# Designing a minibinder for a DUF4406 domain-containing protein

A tyrosine stands out on one helical face of this DUF4406 domain-containing protein, amid a hydrophobic patch bordered by polar and charged side chains. The binder modelled against it is a helical miniprotein of 68 residues. Every structure here is a prediction, and every verdict on binding is inferred from those structures without measurement.

Target sequence: MTQTKGVVYLAGPISSNLDGYQREFSIARELVRGAGYTTVDSTFLPLGLKENDYMRISLAVLEAADTVVALKGWTHSQGAQIEWAYAQRTGKRRLTLAQFCEENNILNAPEDTEVGKREKAG

Starting binder: SEEEEALENLRKLVDYIKEMGKDDKNIREVLKDLLQEHAKEYLKQDFSEETKKEVKELKKEGMEIINQ

Here is the predicted structure of the unmutated complex.
């Protein structure tokens, strides 16, 4: 049976970073999945949901994870702050992405995401 | 402004308590703690007296929902 090391919820700004959040979550997914984990996050949700429904669904997605990894800028995102505090109260591990990479010896992680872009353009 | 952002953040927390807090103790406690922490921090800021009054009113509103 194929199993991952666990399930990581990615917590980060979306509404305050509409121009860049897809890239930031994509980078985090590659790093965390590359370390052998399953990732979940809320970026699959369509635009147009009520904020309360977004938050309720996001907390339900978070329930499936045993660890929260916080992305750049999370301290300025109310949604990510709620997720972080919820993880604390429900006994989940909490790391920043930098801490995650250090803990998992991500010496094999891509040094620069632009390498992938150049290869695709080329 | 920082004052308008602070009030909007508190209003969102009160709304989350109204919509999500009654059915799950963990969610209710998280939202209650954040409301108290943010209100406490905002009352330390150099905000207008009118804004500080609104912060106190929003905190009270949210906490009273939780007490039911």
């Amino acid at each position: 049976m194929t199993q991952t090391k666990g399930v990581v919820y990615l917590a980060g700004p979306i509404s305050s970073n509409l121009d860049g959040y897809q890239r930031e979550f994509s980078i985090a997914r590659e790093l965390v999945r590359g370390a052998g984990y399953t990732t979940v996050d809320s970026t699959f949700l369509p635009l147009g949901l009520k904020e309360n429904d977004y938050m309720r669904i996001s907390l339900a997605v978070l329930e499936a994870a045993d660890t929260v990894v916080a992305l750049k800028g999370w301290t300025h995102s109310q949604g990510a702050q709620i997720e972080w505090a919820y993880a604390q109260r429900t006994g989940k591990r909490r790391l920043t992405l930098a801490q995650f990479c250090e803990e998992n010896n991500i010496l094999n992680a891509p040094e620069d995401t632009e390498v992938g872009k150049r290869e695709k353009a080329g | 402004s920082e004052e308008e952002e602070a009030l909007e953040n508190l209003r969102k927390l009160v709304d989350y308590i109204k919509e999500m807090g009654k059915d799950d103790k963990n969610i209710r406690e998280v939202l209650k703690d954040l409301l108290q922490e943010h209100a406490k921090e905002y009352l330390k800021q150099d905000f207008s007296e009118e804004t500080k009054k609104e912060v106190k009113e929003l905190k009270k509103e949210g906490m009273e929902i939780i007490n039911q």

The binder's first helix lies along target residues E51, N52, M55, R56 and Q78. Its second covers that tyrosine, Y86, together with L59, I82, A85 and R89. Below, residues numbered under 40 belong to the binder and those over 50 to the target. Each step makes replacements in the parent sequence, meaning the best design so far.

## The second helix and its surroundings

Q: Binder D15 hydrogen-bonds to target N52, E29 forms a salt bridge with R89, and V30 rests against A85, Y86 and R89. What do D15A, E29K and V30Y do together?

A: Computed binding goes down, so the parent sequence stays. The model cannot place the variant reliably. Lysine may repel R89 and tyrosine may crowd the patch, but the effects cannot be separated.

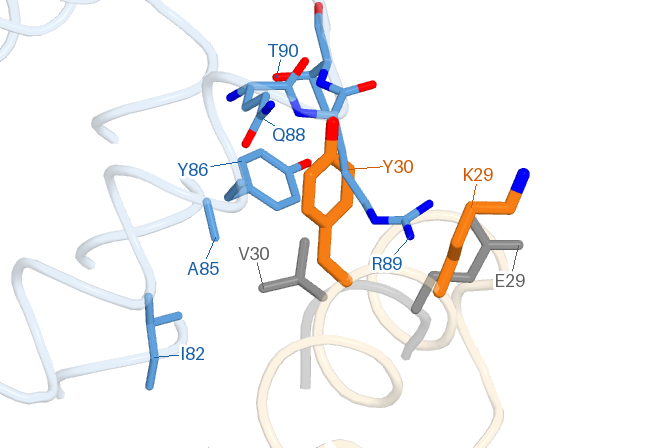
V30Y and E29K are overlaid on the parent's pose near A85, Y86 and R89, with old side chains gray, new ones orange and target residues blue. Here and below, any dashes link polar atoms that lie close in one sampled model; the description keeps to bonds found in a majority of the models.

Q: Binder I27 touches target L59 and Y86, D33 pairs with R89, and H38 hydrogen-bonds to Q81. How do I27S, D33W and H38Y fare?

A: The step is predicted to be harmful and is dropped. No dependable complex emerges, perhaps because it gives up both a hydrophobic side chain and a salt bridge.

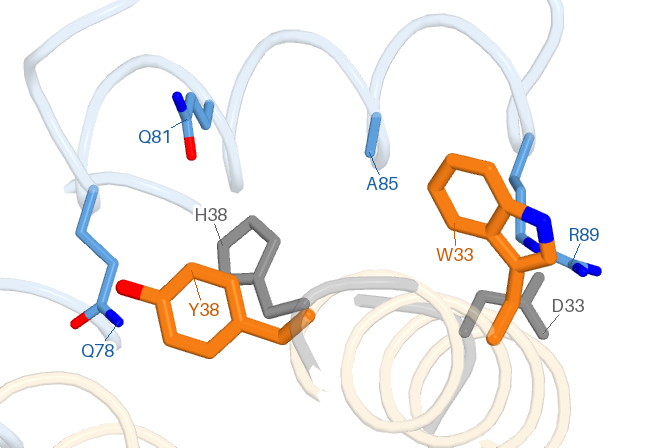
D33W and H38Y are overlaid on the parent's pose near target Q81 and R89.

Q: Binder N26 leans on target T90. What if N26K joins D15N, beside N52, and V30I, over A85, Y86 and R89?

A: This variant also scores below the parent, and its placement is uncertain. Even isoleucine's extra carbon could be awkward here, as could a lysine near R89.

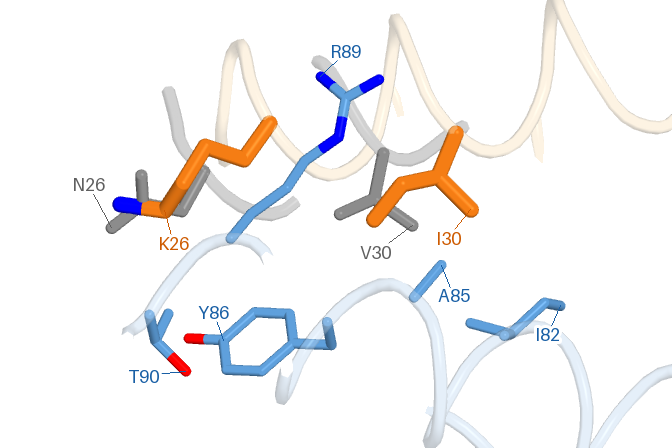
V30I and N26K appear with target Y86, R89 and T90.

Q: With binder L13 against target Q78 and N26 against T90, what follows from L13F and N26P?

A: Predicted affinity decreases, and the starting design remains the parent. There is no trustworthy pose to interpret, though proline's backbone constraint and phenylalanine's bulk are possible causes.

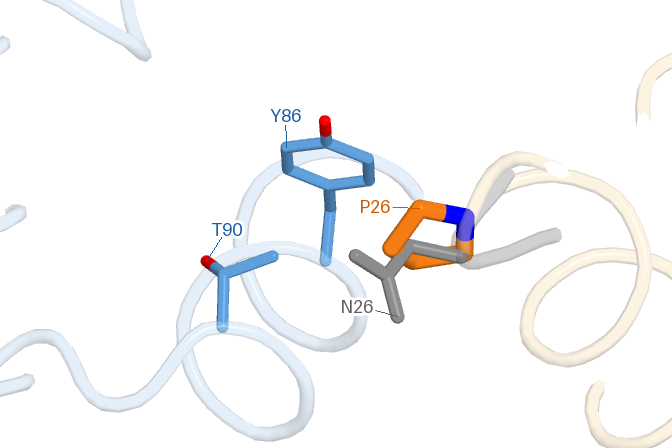
N26P is shown beside target Y86 and T90.

## The first helix near target E51 and N52

Q: Binder K12 makes a salt bridge with target E51. What does K12N do alone?

A: Computed binding goes up sharply, and this becomes the parent sequence. N12 only grazes Q78, but elsewhere binder D24 gains a hydrogen bond to Y86 and V30 reaches I82. Removing the lysine may let the binder settle more closely onto the hydrophobic patch. A modelled salt bridge is not always worth keeping.

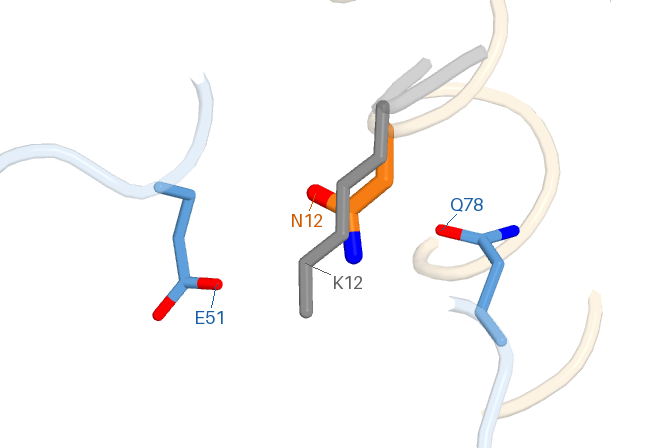
K12N is drawn with target E51 and Q78.

Q: Binder Y16 lies on target N52, M55 and I82, while N26 now meets Y86 and T90. How does Y16F with N26D compare?

A: It scores far below the parent and is set aside. F16 keeps its partners and adds E51, and D26 adds a salt bridge to R89. These contacts do not explain the loss.

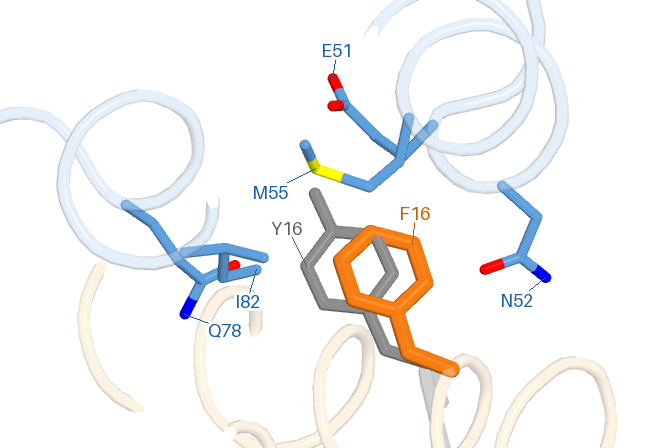
Y16F appears among target E51, N52, M55 and I82.

## The hydrophobic patch around target Y86

Q: Binder Y16 covers target N52, M55 and I82, and V30 sits among I82, A85, Y86 and R89. What comes of Y16N and V30L?

A: The pair is predicted to be very damaging and is discarded. With no convincing complex to inspect, the lost ring and the longer side chain at position 30 are both suspects.

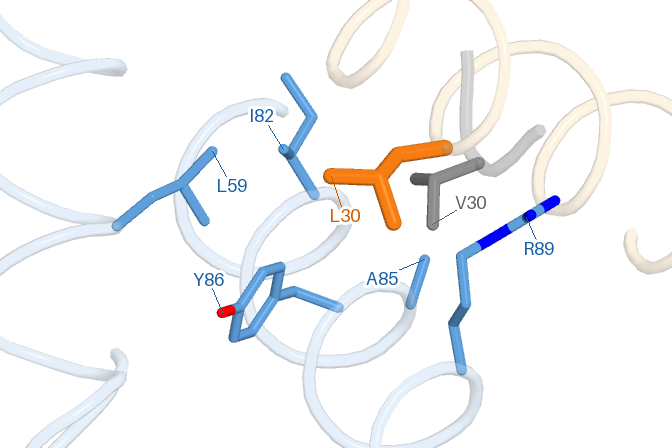
V30L is shown with target I82, A85, Y86 and R89.

Q: What if that valine, with the same neighbours, is the only residue replaced, as V30M?

A: Predicted affinity decreases steeply, so valine stays. Methionine reaches I82, A85 and Y86 but misses R89. Binder D24 and N26 lose Y86 and L13 loses Q78, although N9, N12 and L34 gain contacts. The longer side chain probably shifts how the whole binder sits.

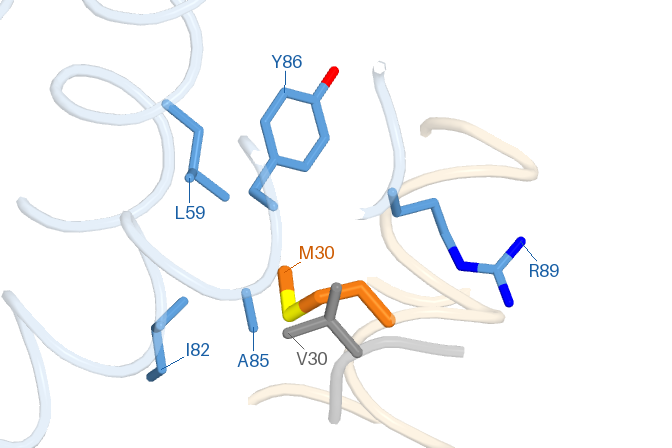
V30M is drawn beside target I82, A85, Y86 and R89.

Q: Binder N12 brushes target Q78, and I27 spans L59 and Y86. What is the effect of N12A with I27V?

A: Computed binding goes down a long way, and neither is kept. A12 still skims Q78, whereas V27 holds Y86 but loses L59. Valine may be too short, though the alanine could share the blame.

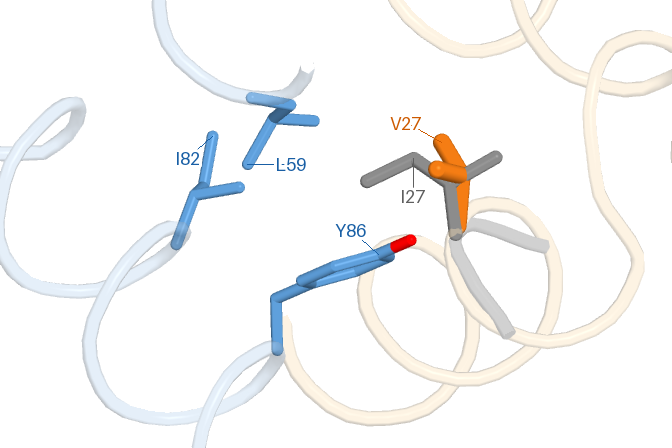
I27V appears with target L59, I82 and Y86.

## The polar borders and the patch between them

Q: Binder N9 hydrogen-bonds to target Q78 through the backbone. E19 touches N52 and has a backbone hydrogen bond with R56. What do N9Y and E19D bring?

A: The step is predicted to be advantageous, and both replacements carry forward. The backbone bonds persist. Y9 lies against Q78 and Q81 and hydrogen-bonds to Q81, which binder H38 stops doing. D19 adds a hydrogen bond to N52 and a salt bridge to R56. The ring's broader surface, the shorter acid's placement or both may account for the gain.

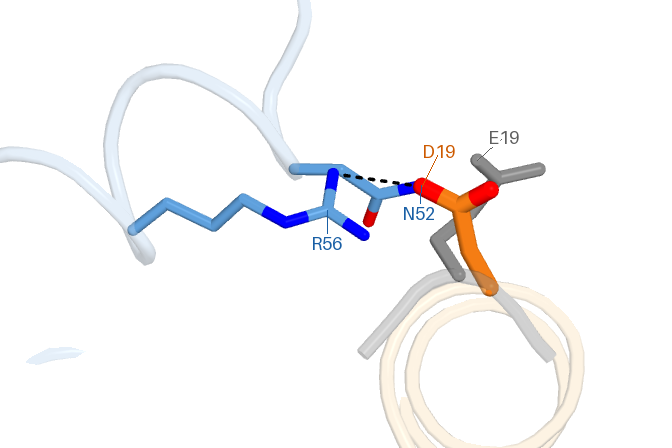
E19D is shown with target N52 and R56.

Q: Binder Y9 now engages target Q78 and Q81, and N26 rests on Y86 and T90. How do Y9R and N26E perform?

A: They score far below the parent, which is retained. R9 keeps the backbone bond to Q78 and bonds to the backbone of H76, and E26 adds a salt bridge to R89. However, the tyrosine's ring contacts vanish and binder L31 leaves I82. The new polar links apparently cannot repay the lost packing.

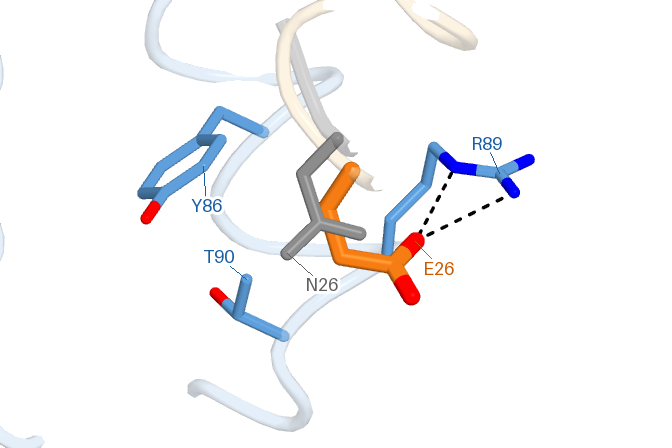
N26E is drawn near target Y86, R89 and T90.

Q: Binder N26 and I27 share target Y86 and touch T90 and L59, respectively. What about N26M with I27W?

A: Predicted affinity decreases greatly, and the pair is rejected. The model finds no reliable arrangement, which may mean these larger side chains do not fit around Y86.

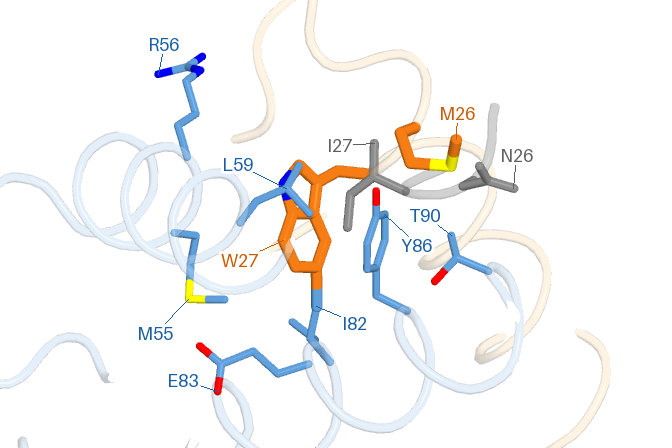
I27W and N26M appear with target L59, I82, Y86 and T90.

Q: Binder Y9 meets target Q78 and Q81, Y16 covers E51, N52, M55 and I82, and M20 lies along M55 and R56. What happens with Y9G, Y16E and M20S?

A: The combination is predicted to be severely harmful and goes no further. G9 retains only the backbone bond, E16 loses I82 and sits near the similarly negative E51, and S20 makes no lasting contact. Binder D19 and D23 also lose salt bridges to R56. Lost nonpolar surface and charge repulsion probably both contribute.

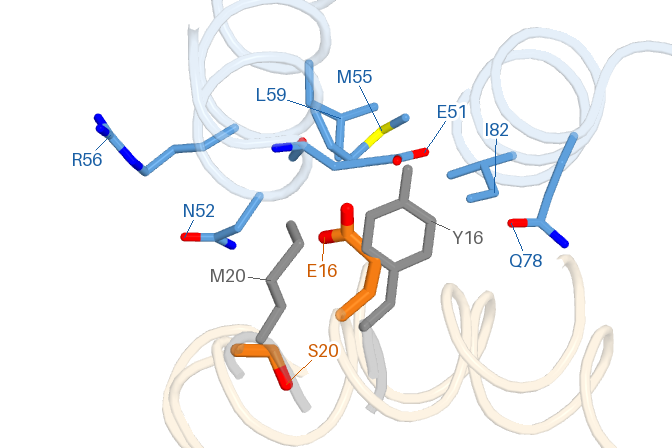
Y16E and M20S are shown with target E51, M55, R56 and I82.

Q: Binder L13 touches target Q78, and V30 meets I82, A85, Y86 and R89. Where do L13I and V30T lead?

A: Computed binding goes down, leaving the parent unchanged. I13 has no consistent partner, T30 keeps only A85 and Y86, and Y9 loses its hydrogen bonds, though N26 and L34 gain contacts. Threonine resembles valine in shape, but its hydroxyl may suit this patch poorly. L13I could also contribute.

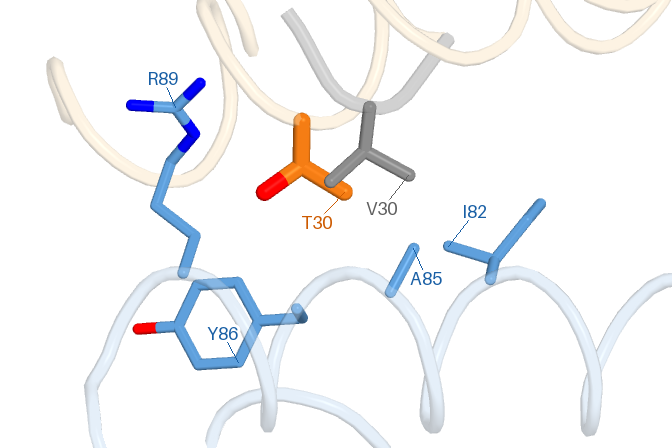
V30T is drawn with target I82, A85, Y86 and R89.

Q: Binder L13 rests on target Q78, M20 lies on M55 and R56, and G21 has no regular contact. What do L13S, M20L and G21A do?

A: Predicted affinity increases, and all three enter the parent sequence. S13 hydrogen-bonds to Q78, L20 keeps methionine's partners, and A21 stays off the target. Binder D15 gains a backbone bond with N52, while some contacts to Q81 and R56 lapse. Serine may suit the glutamine's amide, and alanine may steady the helix, but no single replacement can be credited.

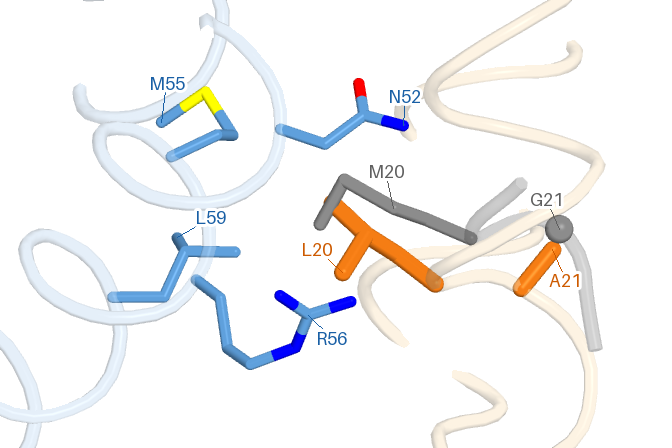
M20L and G21A appear with target M55, R56 and L59.

Q: Binder N12 now hydrogen-bonds to target Q78, and L20 presses against M55 and R56. How does N12Q with L20R turn out?

A: It scores below the parent and is not adopted. Q12 touches E51 and Q78 without that hydrogen bond, and R20 brings a positive charge close to R56. Repulsion could explain why binder D15 and D19 lose hydrogen bonds to N52.

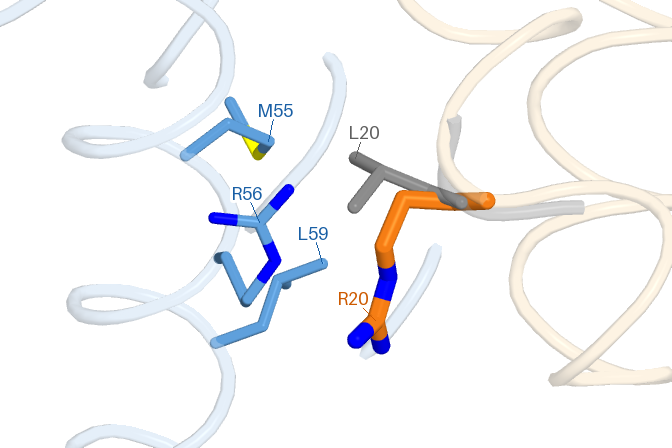
L20R is shown near target M55, R56 and L59.

## Either side of target I82

Q: Binder V30 contacts target I82, A85 and Y86 as well as the positively charged R89. What does V30E do?

A: This replacement is predicted to be highly damaging, and valine remains. The variant has no well-defined position on the target. Burying a carboxylate among nonpolar groups likely costs more than R89 could return.

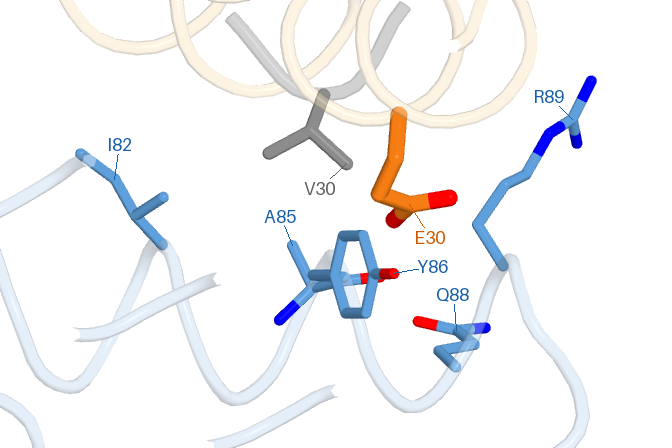
V30E is drawn among target I82, A85, Y86 and R89.

Q: Binder D15 has a backbone hydrogen bond with target N52, and Y16 touches E51, N52, M55, Q78 and I82. What results from D15S and Y16F?

A: Computed binding goes up, and both are kept. S15 adds a hydrogen bond to N52, F16 preserves the ring's contacts, and binder N26 reaches R89. The tyrosine's hydroxyl seems dispensable. The earlier loss with Y16F may therefore reflect N26D or the different parent.

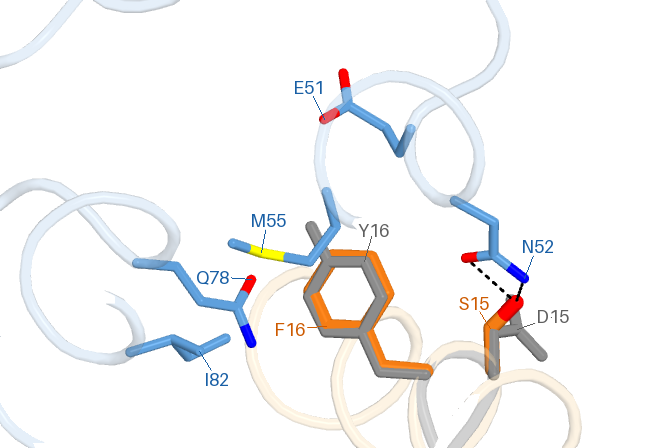
Y16F and D15S appear with target E51, N52, M55 and I82.

## The whole interface

That step gives the best design of the run, with a confidently modelled interface and predicted binding far above the start. It carries N9Y, K12N, L13S, D15S, Y16F, E19D, M20L and G21A.

Final binder: SEEEEALEYLRNSVSFIKDLAKDDKNIREVLKDLLQEHAKEYLKQDFSEETKKEVKELKKEGMEIINQ

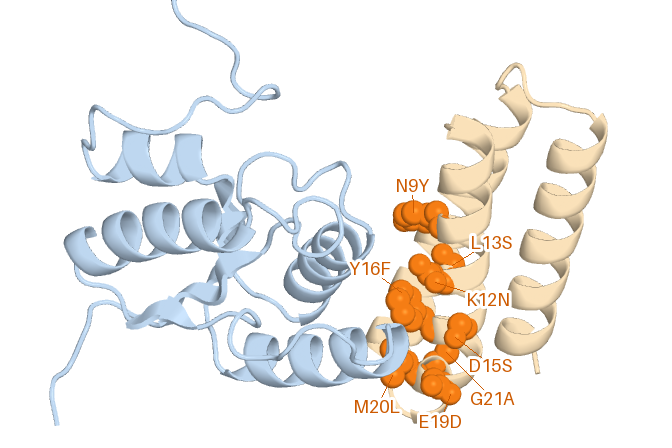
The final complex shows the target in pale blue and the binder in pale orange, with side chains that differ from the start as orange spheres.

The predictions favor a closely fitted hydrophobic centre. Binder position 30 prefers valine against target I82, A85, Y86 and R89. Methionine and glutamate each lower computed binding sharply on their own, and every combination replacing the valine also loses. Evidence from combined replacements supports isoleucine at 27 to span L59 and Y86, an aromatic ring at 16 over M55 and I82, and a nonpolar side chain such as leucine at 20. Binder L31 and L34 also cover I82 but are never varied.

Around this centre, the models favor mostly neutral hydrogen-bonding residues: tyrosine at 9 for target Q81, asparagine at 12 and serine at 13 for Q78, and serine at 15 for N52. Aspartates at 19 and 24 engage R56 and Y86, respectively. Among the retained replacements, only K12N shows its predicted benefit in isolation.

The predictions argue against extra bulk at 27 or 30, trimming the hydrophobic side chains, and placing like charges beside target E51, R56 or R89. They also favor leaving asparagine at 26, since every combination replacing it loses, even those that add a salt bridge to R89.